# Substitutions in an antibody Fv against a DUF1024 family protein

A lone arginine stood among the aspartates and glutamates near the C terminus of the target, a DUF1024 family protein from Staphylococcaceae. The binder was an antibody Fv. All structures and binding changes below were computed, and none was checked by measurement.

Target: MAYEYESKLYANSVVHSMTGNVFIETGETKEIKEVYRKAKAFDELVELCPQKDEIPSDEFFDEMERIIKEDE

Starting Fv: VH: EVQLVESGGGVVQPGGSLRLSCVASGFTFSDYDMNWVRQAPGKGLEWVAFVKYDGSKKYYAESVRGRFTISRDDSKNTVFLQMDSLRPEDTAIYYCAKLEKLEVGFYPSVVLLHWGQGTLVTVSS VL: QSALTQPASVSGSPGQSITISCTGTSSDNARFSDISWYRQHPGEAPKAIIFDVSNRLSGISNRFSGSKFGNTASLTISGLQAEDEADYYCAARGFSRRWLFGGGTKVTVL

A model of the two together, with the target as the first chain:
């Protein structure tokens, strides 16, 4: 569950360019993204562990690799 | 502009085989993962199979594993579903669907955004 | 047997609001952050209407809203209209690139 402040932290980390009416990502945005990526990867691994007897082992290891490296 | 057109459905007896095709247009086919989803008459949606954009990974619903084979031919912009050892419970409309990644916030989210019209498979004596 | 539980039917009168629930099992909890909703009119293919719990797809009326609380996602249709009469499916991503669909909810406009 719950990363309650993820959207707020994203919004606070970007800057608004009035000329282009766009949001520009900053170094803070990039760091926060990486921290949340790792946190969500850990949550997914926690959910995956009990599935070791429910799915074929080659799929289990493929899923571990996907989670650790990146979402796709 | 994205279009997916399924074909190859028909009526077969139990134990028979069919090969479904889904021809894609309006996007760079070789960049996208593809899925088959089916719907039995009067019933809900059931995911059937997945093939990764480069063909390296294929996953199946347990109900079809060992009987169905998904494949892709990027030179023809086509995804296939080879269905062997067909059973009455495989009777359904079969849709192909394109996974789309949409960005809101930190990470893209995924959705089955583009669907074909479906092709009907009937397995009956 | 669907992996996600939805009511079989929901009905409402024109102008009313209705809510469709979608409840996952405990084994689906980590995946419940990427919920999408699909509408299917009779004889047509499903159409995506909401992704990532609450984001409307292009061209979808703001009468449709999504939310999630715990292990239950909800689709709310306000200002119910005759064209909203359809089947509605929630979906989540399972492990190994799988899609898990709810059993579907038939919405009837009285």
């Amino acid at each position: 569950m719950a990363y309650e402040y993820e959207s707020k932290l994203y919004a606070n980390s970007v800057v608004h360019s009035m000329t282009g009416n766009v949001f520009i990502e900053t170094g803070e945005t990039k760091e926060i993204k990486e921290v949340y990526r790792k946190a969500k990867a850990f949550d997914e691994l926690v959910e995956l562990c009990p599935q070791k007897d429910e799915i074929p082992s080659d799929e289990f290891f493929d899923e571990m690799e996907r989670i650790i490296k990146e979402d796709e | 502009e994205v279009q997916l057109v399924e074909s190859g459905g028909g009526v077969v007896q139990p134990g028979g085989s069919l090969r479904l095709s889904c021809v894609a247009s309006g996007f760079t086919f070789s960049d996208y993962d593809m899925n088959w989803v089916r719907q039995a008459p009067g019933k809900g949606l059931e995911w059937v199979a997945f093939v990764k954009y480069d063909g390296s990974k294929k996953y199946y619903a347990e109900s079809v594993r060992g009987r169905f084979t998904i494949s892709r031919d990027d030179s023809k912009n086509t995804v296939f579903l080879q269905m062997d050892s067909l059973r009455p419970e495989d009777t359904a409309i079969y849709y192909c669907a394109k996974l789309e990644k949409l960005e809101v916030g930190f990470y893209p989210s995924v959705v089955l955004l583009h669907w074909g019209q479906g092709t009907l498979v009937t397995v009956s004596s | 047997q669907s992996a996600l539980t939805q009511p079989a039917s929901v009905s409402g009168s024109p102008g009313q609001s209705i809510t469709i629930s979608c409840t996952g099992t405990s084994s689906d909890n980590a995946r419940f952050s990427d919920i999408s909703w699909y509408r299917q009119h009779p004889g047509e293919a499903p159409k995506a209407i909401i992704f990532d719990v609450s984001n409307r797809l292009s061209g979808i009326s703001n009468r449709f809203s999504g939310s999630k609380f715990g292990n239950t996602a909800s689709l709310t249709i306000s200002g119910l209209q005759a064209e909203d009469e359809a089947d509605y499916y929630c979906a989540a991503r399972g492990f190994s690139r799988r899609w898990l669909f709810g059993g579907g909810t038939k919405v009837t406009v009285l």

Numbering runs sequentially along each chain. Binder residues are labelled heavy or light, and unlabelled residues belong to the target. Each mutant was compared with its parent, the best design up to that point.

At the start, heavy Phe106 in CDR-H3 rested against Leu9, Tyr10, Ile32 and Tyr36. Light Phe95 in CDR-L3 lay along Glu47, Leu48, Gln51 and Glu63, and light Arg97 sat against that arginine, Arg66.

## Heavy Y107L and light A30G/G94A

The binder with these substitutions was predicted to outbind the starting design and became the parent. Heavy Leu107 still touched Arg37 and Lys40, but lacked the tyrosine's contact with Tyr36 and its hydrogen bonds to the Lys33 and Arg37 backbone. Light position 30 only grazed the target, and light 94 made no lasting contact. The contacts did not explain the gain.

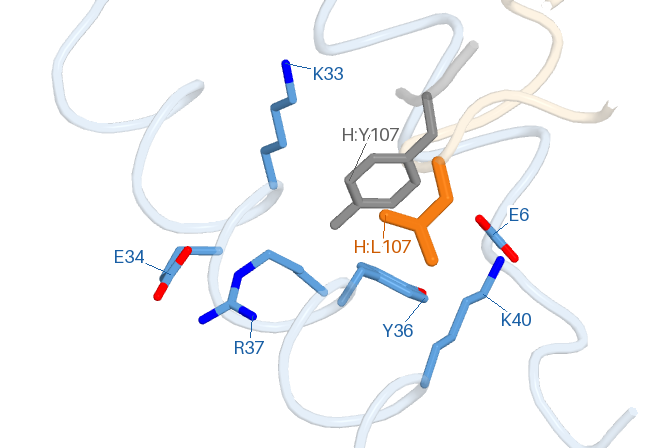
Heavy Y107L near Tyr36, Arg37 and Lys40, with the old side chain gray, the new one orange and target residues blue. Each close-up shows one of several predicted models, with close polar atoms joined by dashes; a bond that most other predictions lack is treated as absent in the text.

## Heavy E103S and light S96R

This pair was predicted to loosen the hold greatly, and no reliable complex emerged. Heavy Glu103 had only brushed Tyr10, whereas light Ser96 had hydrogen-bonded to Glu59 and, through its backbone, to Glu63. Arginine may have been too large there despite its complementary charge.

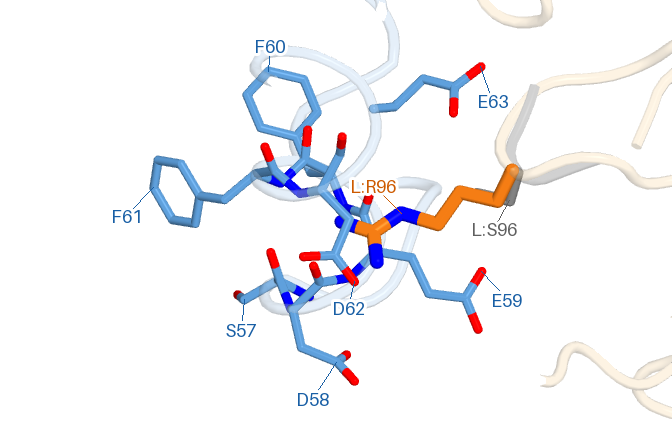
Light S96R, laid onto the parent's pose, near Glu59, Asp62 and Glu63.

## Heavy Y53R and light F95Y

Between parent and mutant, neither was the better predicted binder, so the parent stayed. Heavy Arg53 reached Asp71 and the Glu72 backbone, where the tyrosine had made no steady contact. Light Tyr95 kept Glu63 but left Glu47, Leu48 and Gln51. Gain and loss may have cancelled.

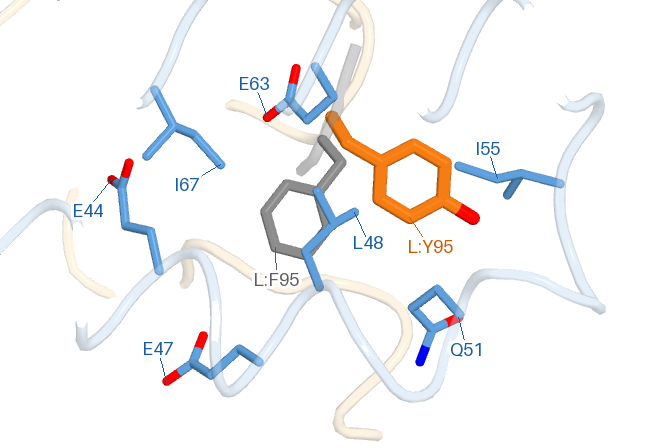
Light F95Y near Glu47, Leu48, Gln51 and Glu63.

## Heavy F106Y and light G30Y/F95L

This mutant was predicted to underperform the parent badly, and its placement was uncertain. It altered both phenylalanine contacts and enlarged a peripheral glycine. A hydroxyl may have suited the largely nonpolar Leu9 and Ile32 patch poorly, but no substitution was isolated.

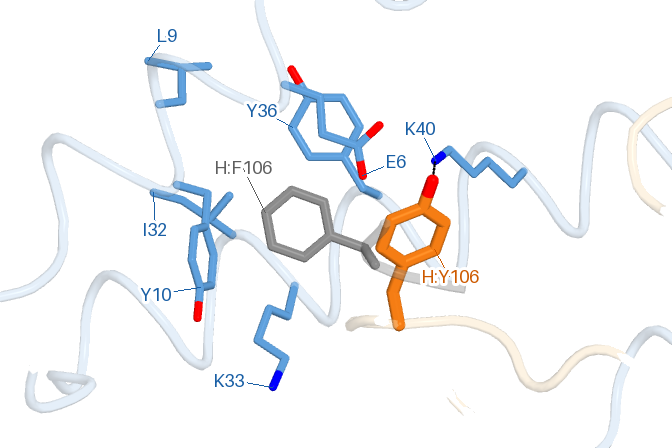
Heavy F106Y among Leu9, Tyr10, Ile32 and Tyr36.

## Heavy L107Q and light R97H

The modelled hold became far looser, with no dependable binding geometry. Heavy Leu107 had lain against Arg37 and Lys40, whose long carbon stems may prefer a nonpolar neighbor to glutamine. The shorter light His97 may also have lost the contact with Arg66.

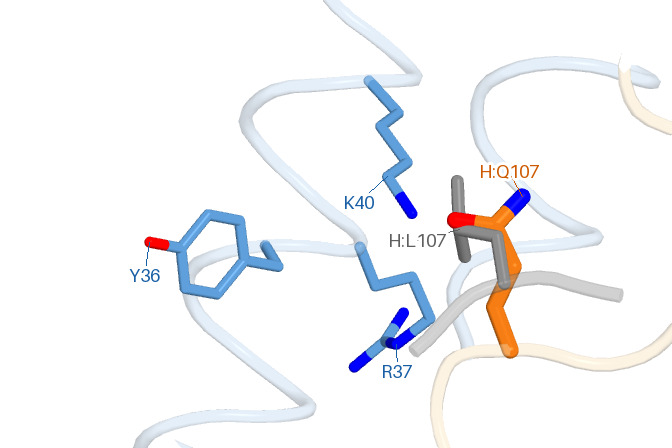
Heavy L107Q beside Tyr36, Arg37 and Lys40.

## Heavy Y53S/L107Y

Of the two designs, the parent was the better predicted binder. Heavy position 53 stayed off the target. The restored heavy Tyr107 touched Arg37 and Lys40 as leucine had, without recovering its original hydrogen bonds. Together with the first mutant, this suggested that leucine fitted better.

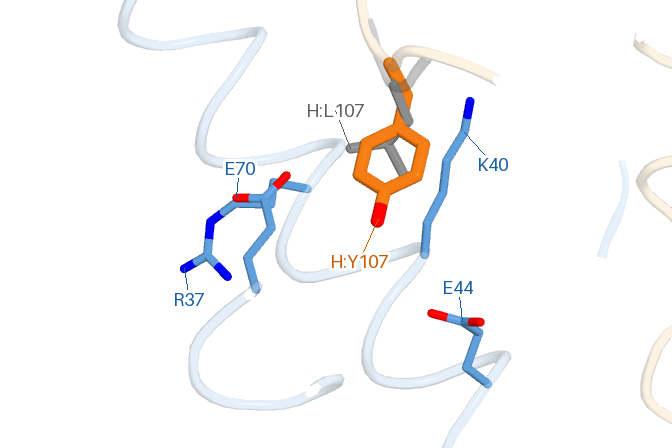
Heavy L107Y beside Arg37 and Lys40.

## Heavy P108Y and light N29Y

The binder with both tyrosines was predicted to outbind the parent by a wide margin and replaced it. Heavy Pro108 had made no lasting contact, while heavy Tyr108 lay against Glu70 and Glu72 and hydrogen-bonded to the latter. Light Asn29 had skimmed Gln51 and Glu54, while light Tyr29 met Ile55 and hydrogen-bonded to Glu59.

Tyrosine offers both a broad ring and a donor for carboxylates, which probably suited both sites. Heavy Lys52 also took over the Asp62 salt bridge from heavy Lys57.

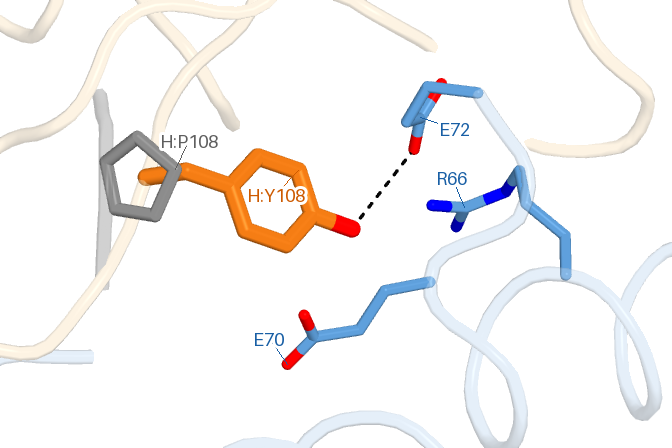
Heavy P108Y near Arg66, Glu70 and Glu72.

## Heavy V110Y and light Y29L

The predicted effect was a looser hold. Light Leu29 lost the tyrosine's contacts with Ile55 and Glu59. Heavy Tyr110 hydrogen-bonded to Glu70 but gave up the valine's contact with Glu72, and heavy Tyr108 left Glu72 too. The neighboring rings may have competed for the target's tail.

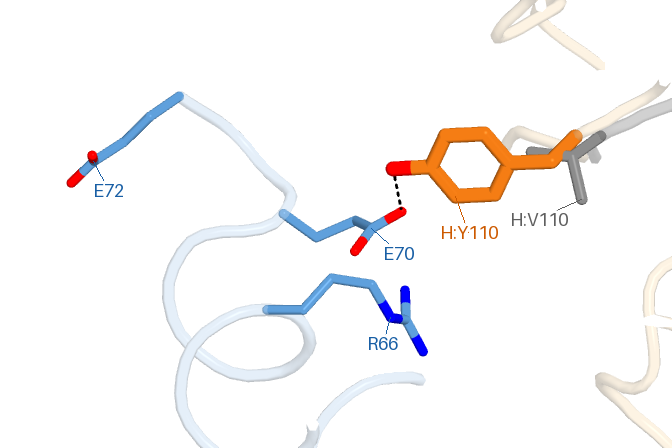
Heavy V110Y near Arg66, Glu70 and Glu72.

## Heavy L107Y/Y108I

Of parent and mutant, the parent was predicted to bind far better. Heavy Tyr107 kept only Lys40, whereas leucine had by then also reached Glu6, Tyr36 and Arg37. Heavy Ile108 made no steady contact, and heavy Lys101 and heavy Val110 also released the tail. Isoleucine apparently lacked the necessary reach.

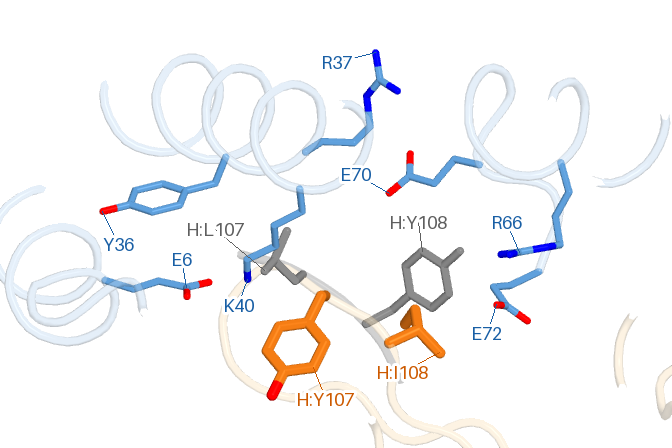
Heavy L107Y/Y108I with Tyr36, Arg37, Lys40, Glu70 and Glu72.

## Heavy V104N and light F95W

This mutant was predicted to outbind the parent and was carried forward. Heavy position 104 only grazed Glu6, before and after. Light Trp95 kept the phenylalanine's contacts with Glu47, Leu48, Gln51 and Glu63, though not Ile55. Light Tyr29 gained Pro56, while heavy Tyr108 lost its hydrogen bond. The larger indole may have covered its site better, although it was not tested alone.

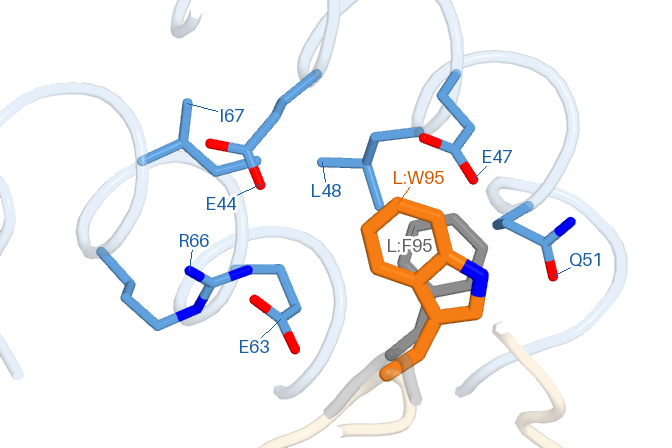
Light F95W against Glu47, Leu48, Gln51 and Glu63.

## Heavy Y59L and light R97I

The computed hold loosened sharply, and the Fv could not be placed with confidence. Heavy Tyr59 had touched Glu59 and hydrogen-bonded to Asp62. Light Arg97 had formed a salt bridge with Asp62 and a hydrogen bond to the Asp71 backbone. Aliphatic side chains could supply none of these polar bonds.

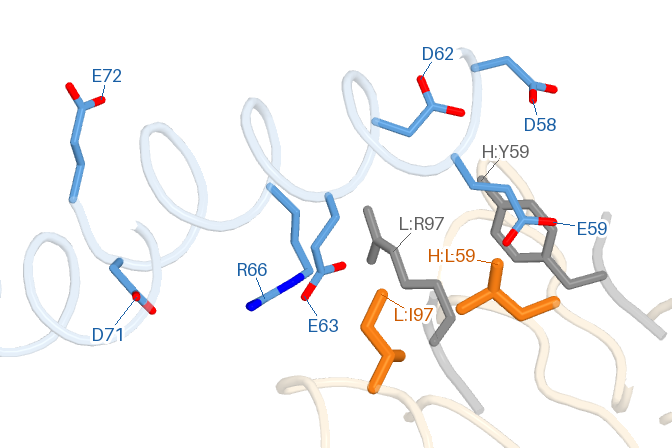
Light R97I and heavy Y59L near Glu59, Asp62, Arg66 and Asp71.

## Heavy Y59S and light Y29L/R97K

The parent was by far the better predicted binder, and the mutant's geometry was doubtful. Light Lys97 kept the charge and heavy Ser59 a hydroxyl, but both were shorter and perhaps missed Asp62. Light Leu29 also removed the hydroxyl that had bonded to Glu59.

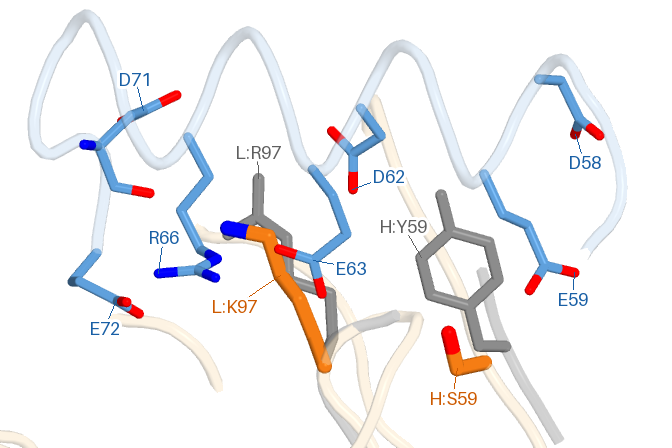
Light R97K and heavy Y59S, overlaid on the parent's pose, near Glu59, Asp62 and Asp71.

## Heavy L107D and light W95K/S96Y

This binder was predicted to fall far short of the parent, with no trustworthy arrangement. Heavy Asp107 and light Lys95 complemented nearby charges, but gave up nonpolar surface that had covered Tyr36 and Leu48, respectively. Light Tyr96 may also have crowded Glu59.

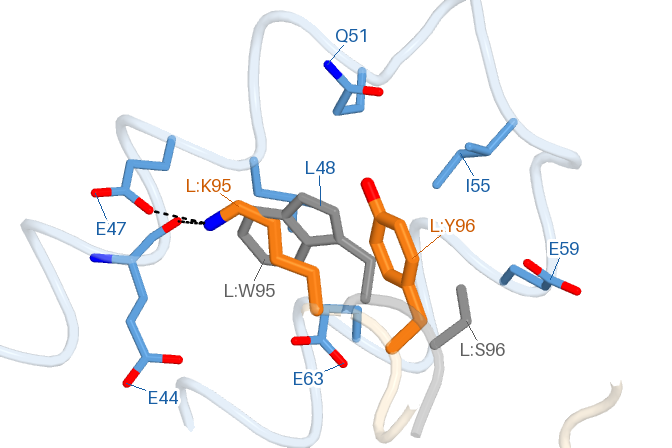
Light W95K/S96Y near Glu47, Leu48, Glu59 and Glu63.

## Heavy E103W and light W95Y/R97Y

The predicted hold was much looser, and the complex was unresolved. In this parent, heavy Glu103 had formed salt bridges with Lys33 and Arg37. Aromatic replacements removed that charge and the one on light Arg97, while light Tyr95 offered Leu48 a smaller ring.

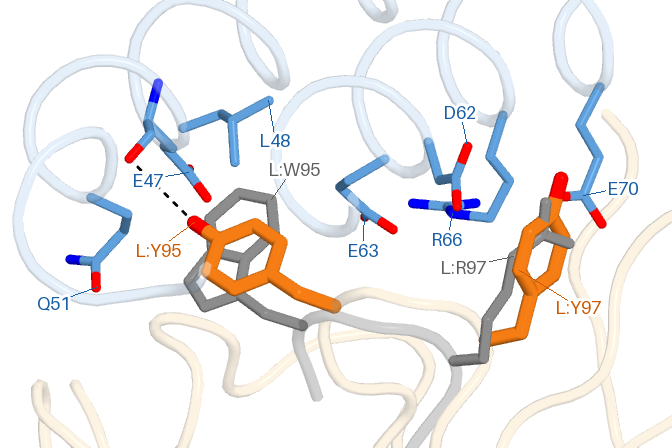
Light W95Y/R97Y near Leu48, Gln51, Asp62 and Arg66.

## Heavy Y108Q and light S96D

Of the two, the parent was predicted to bind much better, and the mutant had no reliable placement. Heavy Gln108 lacked the ring that had rested on Glu70 and Glu72. Light Asp96 put a negative charge where serine had met Glu59 and Glu63, probably inviting repulsion.

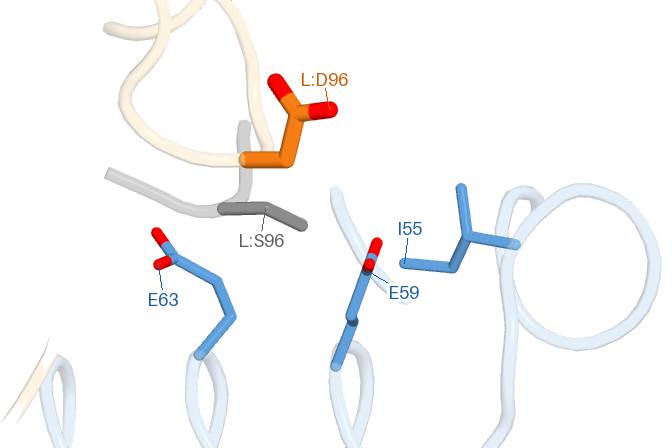
Light S96D near Ile55, Glu59 and Glu63.

## Heavy K57R/Y108S and light R97H

The binder with these substitutions was predicted to underperform the parent. Heavy Arg57 added salt bridges with Asp58 and Asp62, where lysine had simply touched Asp62. Heavy Ser108, however, lost the tail. Light His97 hydrogen-bonded to Asp62 but no longer reached Arg66 or Asp71. The losses apparently outweighed the new bridges.

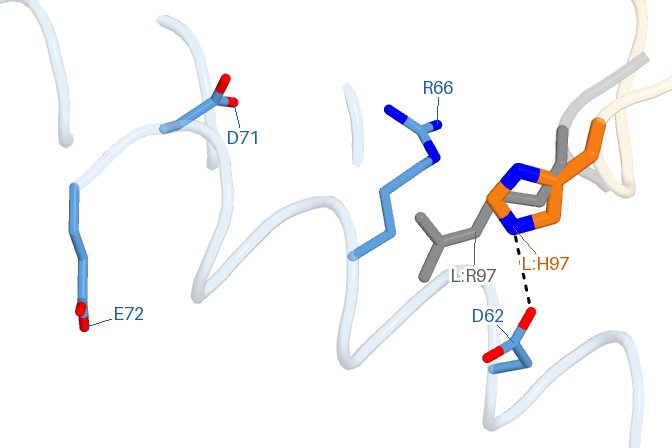
Light R97H near Asp62, Arg66, Asp71 and Glu72.

## The resulting design

The best design carried heavy V104N/Y107L/P108Y and light N29Y/A30G/G94A/F95W. It was predicted to bind far better than the starting Fv, with a confidently modelled interface.

Final Fv: VH: EVQLVESGGGVVQPGGSLRLSCVASGFTFSDYDMNWVRQAPGKGLEWVAFVKYDGSKKYYAESVRGRFTISRDDSKNTVFLQMDSLRPEDTAIYYCAKLEKLENGFLYSVVLLHWGQGTLVTVSS VL: QSALTQPASVSGSPGQSITISCTGTSSDYGRFSDISWYRQHPGEAPKAIIFDVSNRLSGISNRFSGSKFGNTASLTISGLQAEDEADYYCAARAWSRRWLFGGGTKVTVL

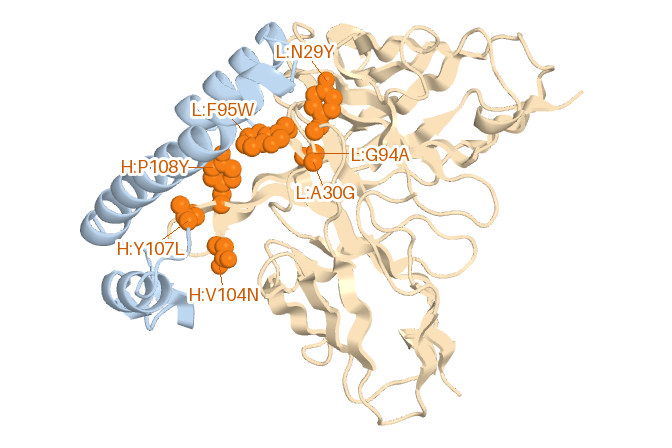
The final complex, with the target pale blue, the binder pale orange and side chains that differ from the start as orange spheres.

## What this target wanted from a binder

The predictions favored nonpolar and aromatic contacts surrounded by matched charges. Heavy Phe106 covered the patch of Leu9, Tyr10, Ile32 and Tyr36, with a compact, nonpolar heavy Leu107 alongside. A large aromatic at light 95, tryptophan in the best design, covered Leu48 and Gln51. Tyrosines at heavy 108 and light 29 reached the acidic tail and the Ile55 loop, respectively.

Around Glu59 and Asp62, the models favored keeping hydrogen-bond donors of the right length: small light Ser96, long light Arg97 and heavy Tyr59. Heavy Lys52 and light Arg31, Arg93 and Arg98 paired with target carboxylates, while heavy Glu103 met Lys33 and Arg37.

The predictions disfavored polar or bulky residues at heavy 107, bulk or negative charge at light 96, and removal of the rings at heavy 59, heavy 108, light 29 or light 95. Added salt bridges did not guarantee a predicted gain. Because every mutant combined substitutions, each single-position preference remained an inference.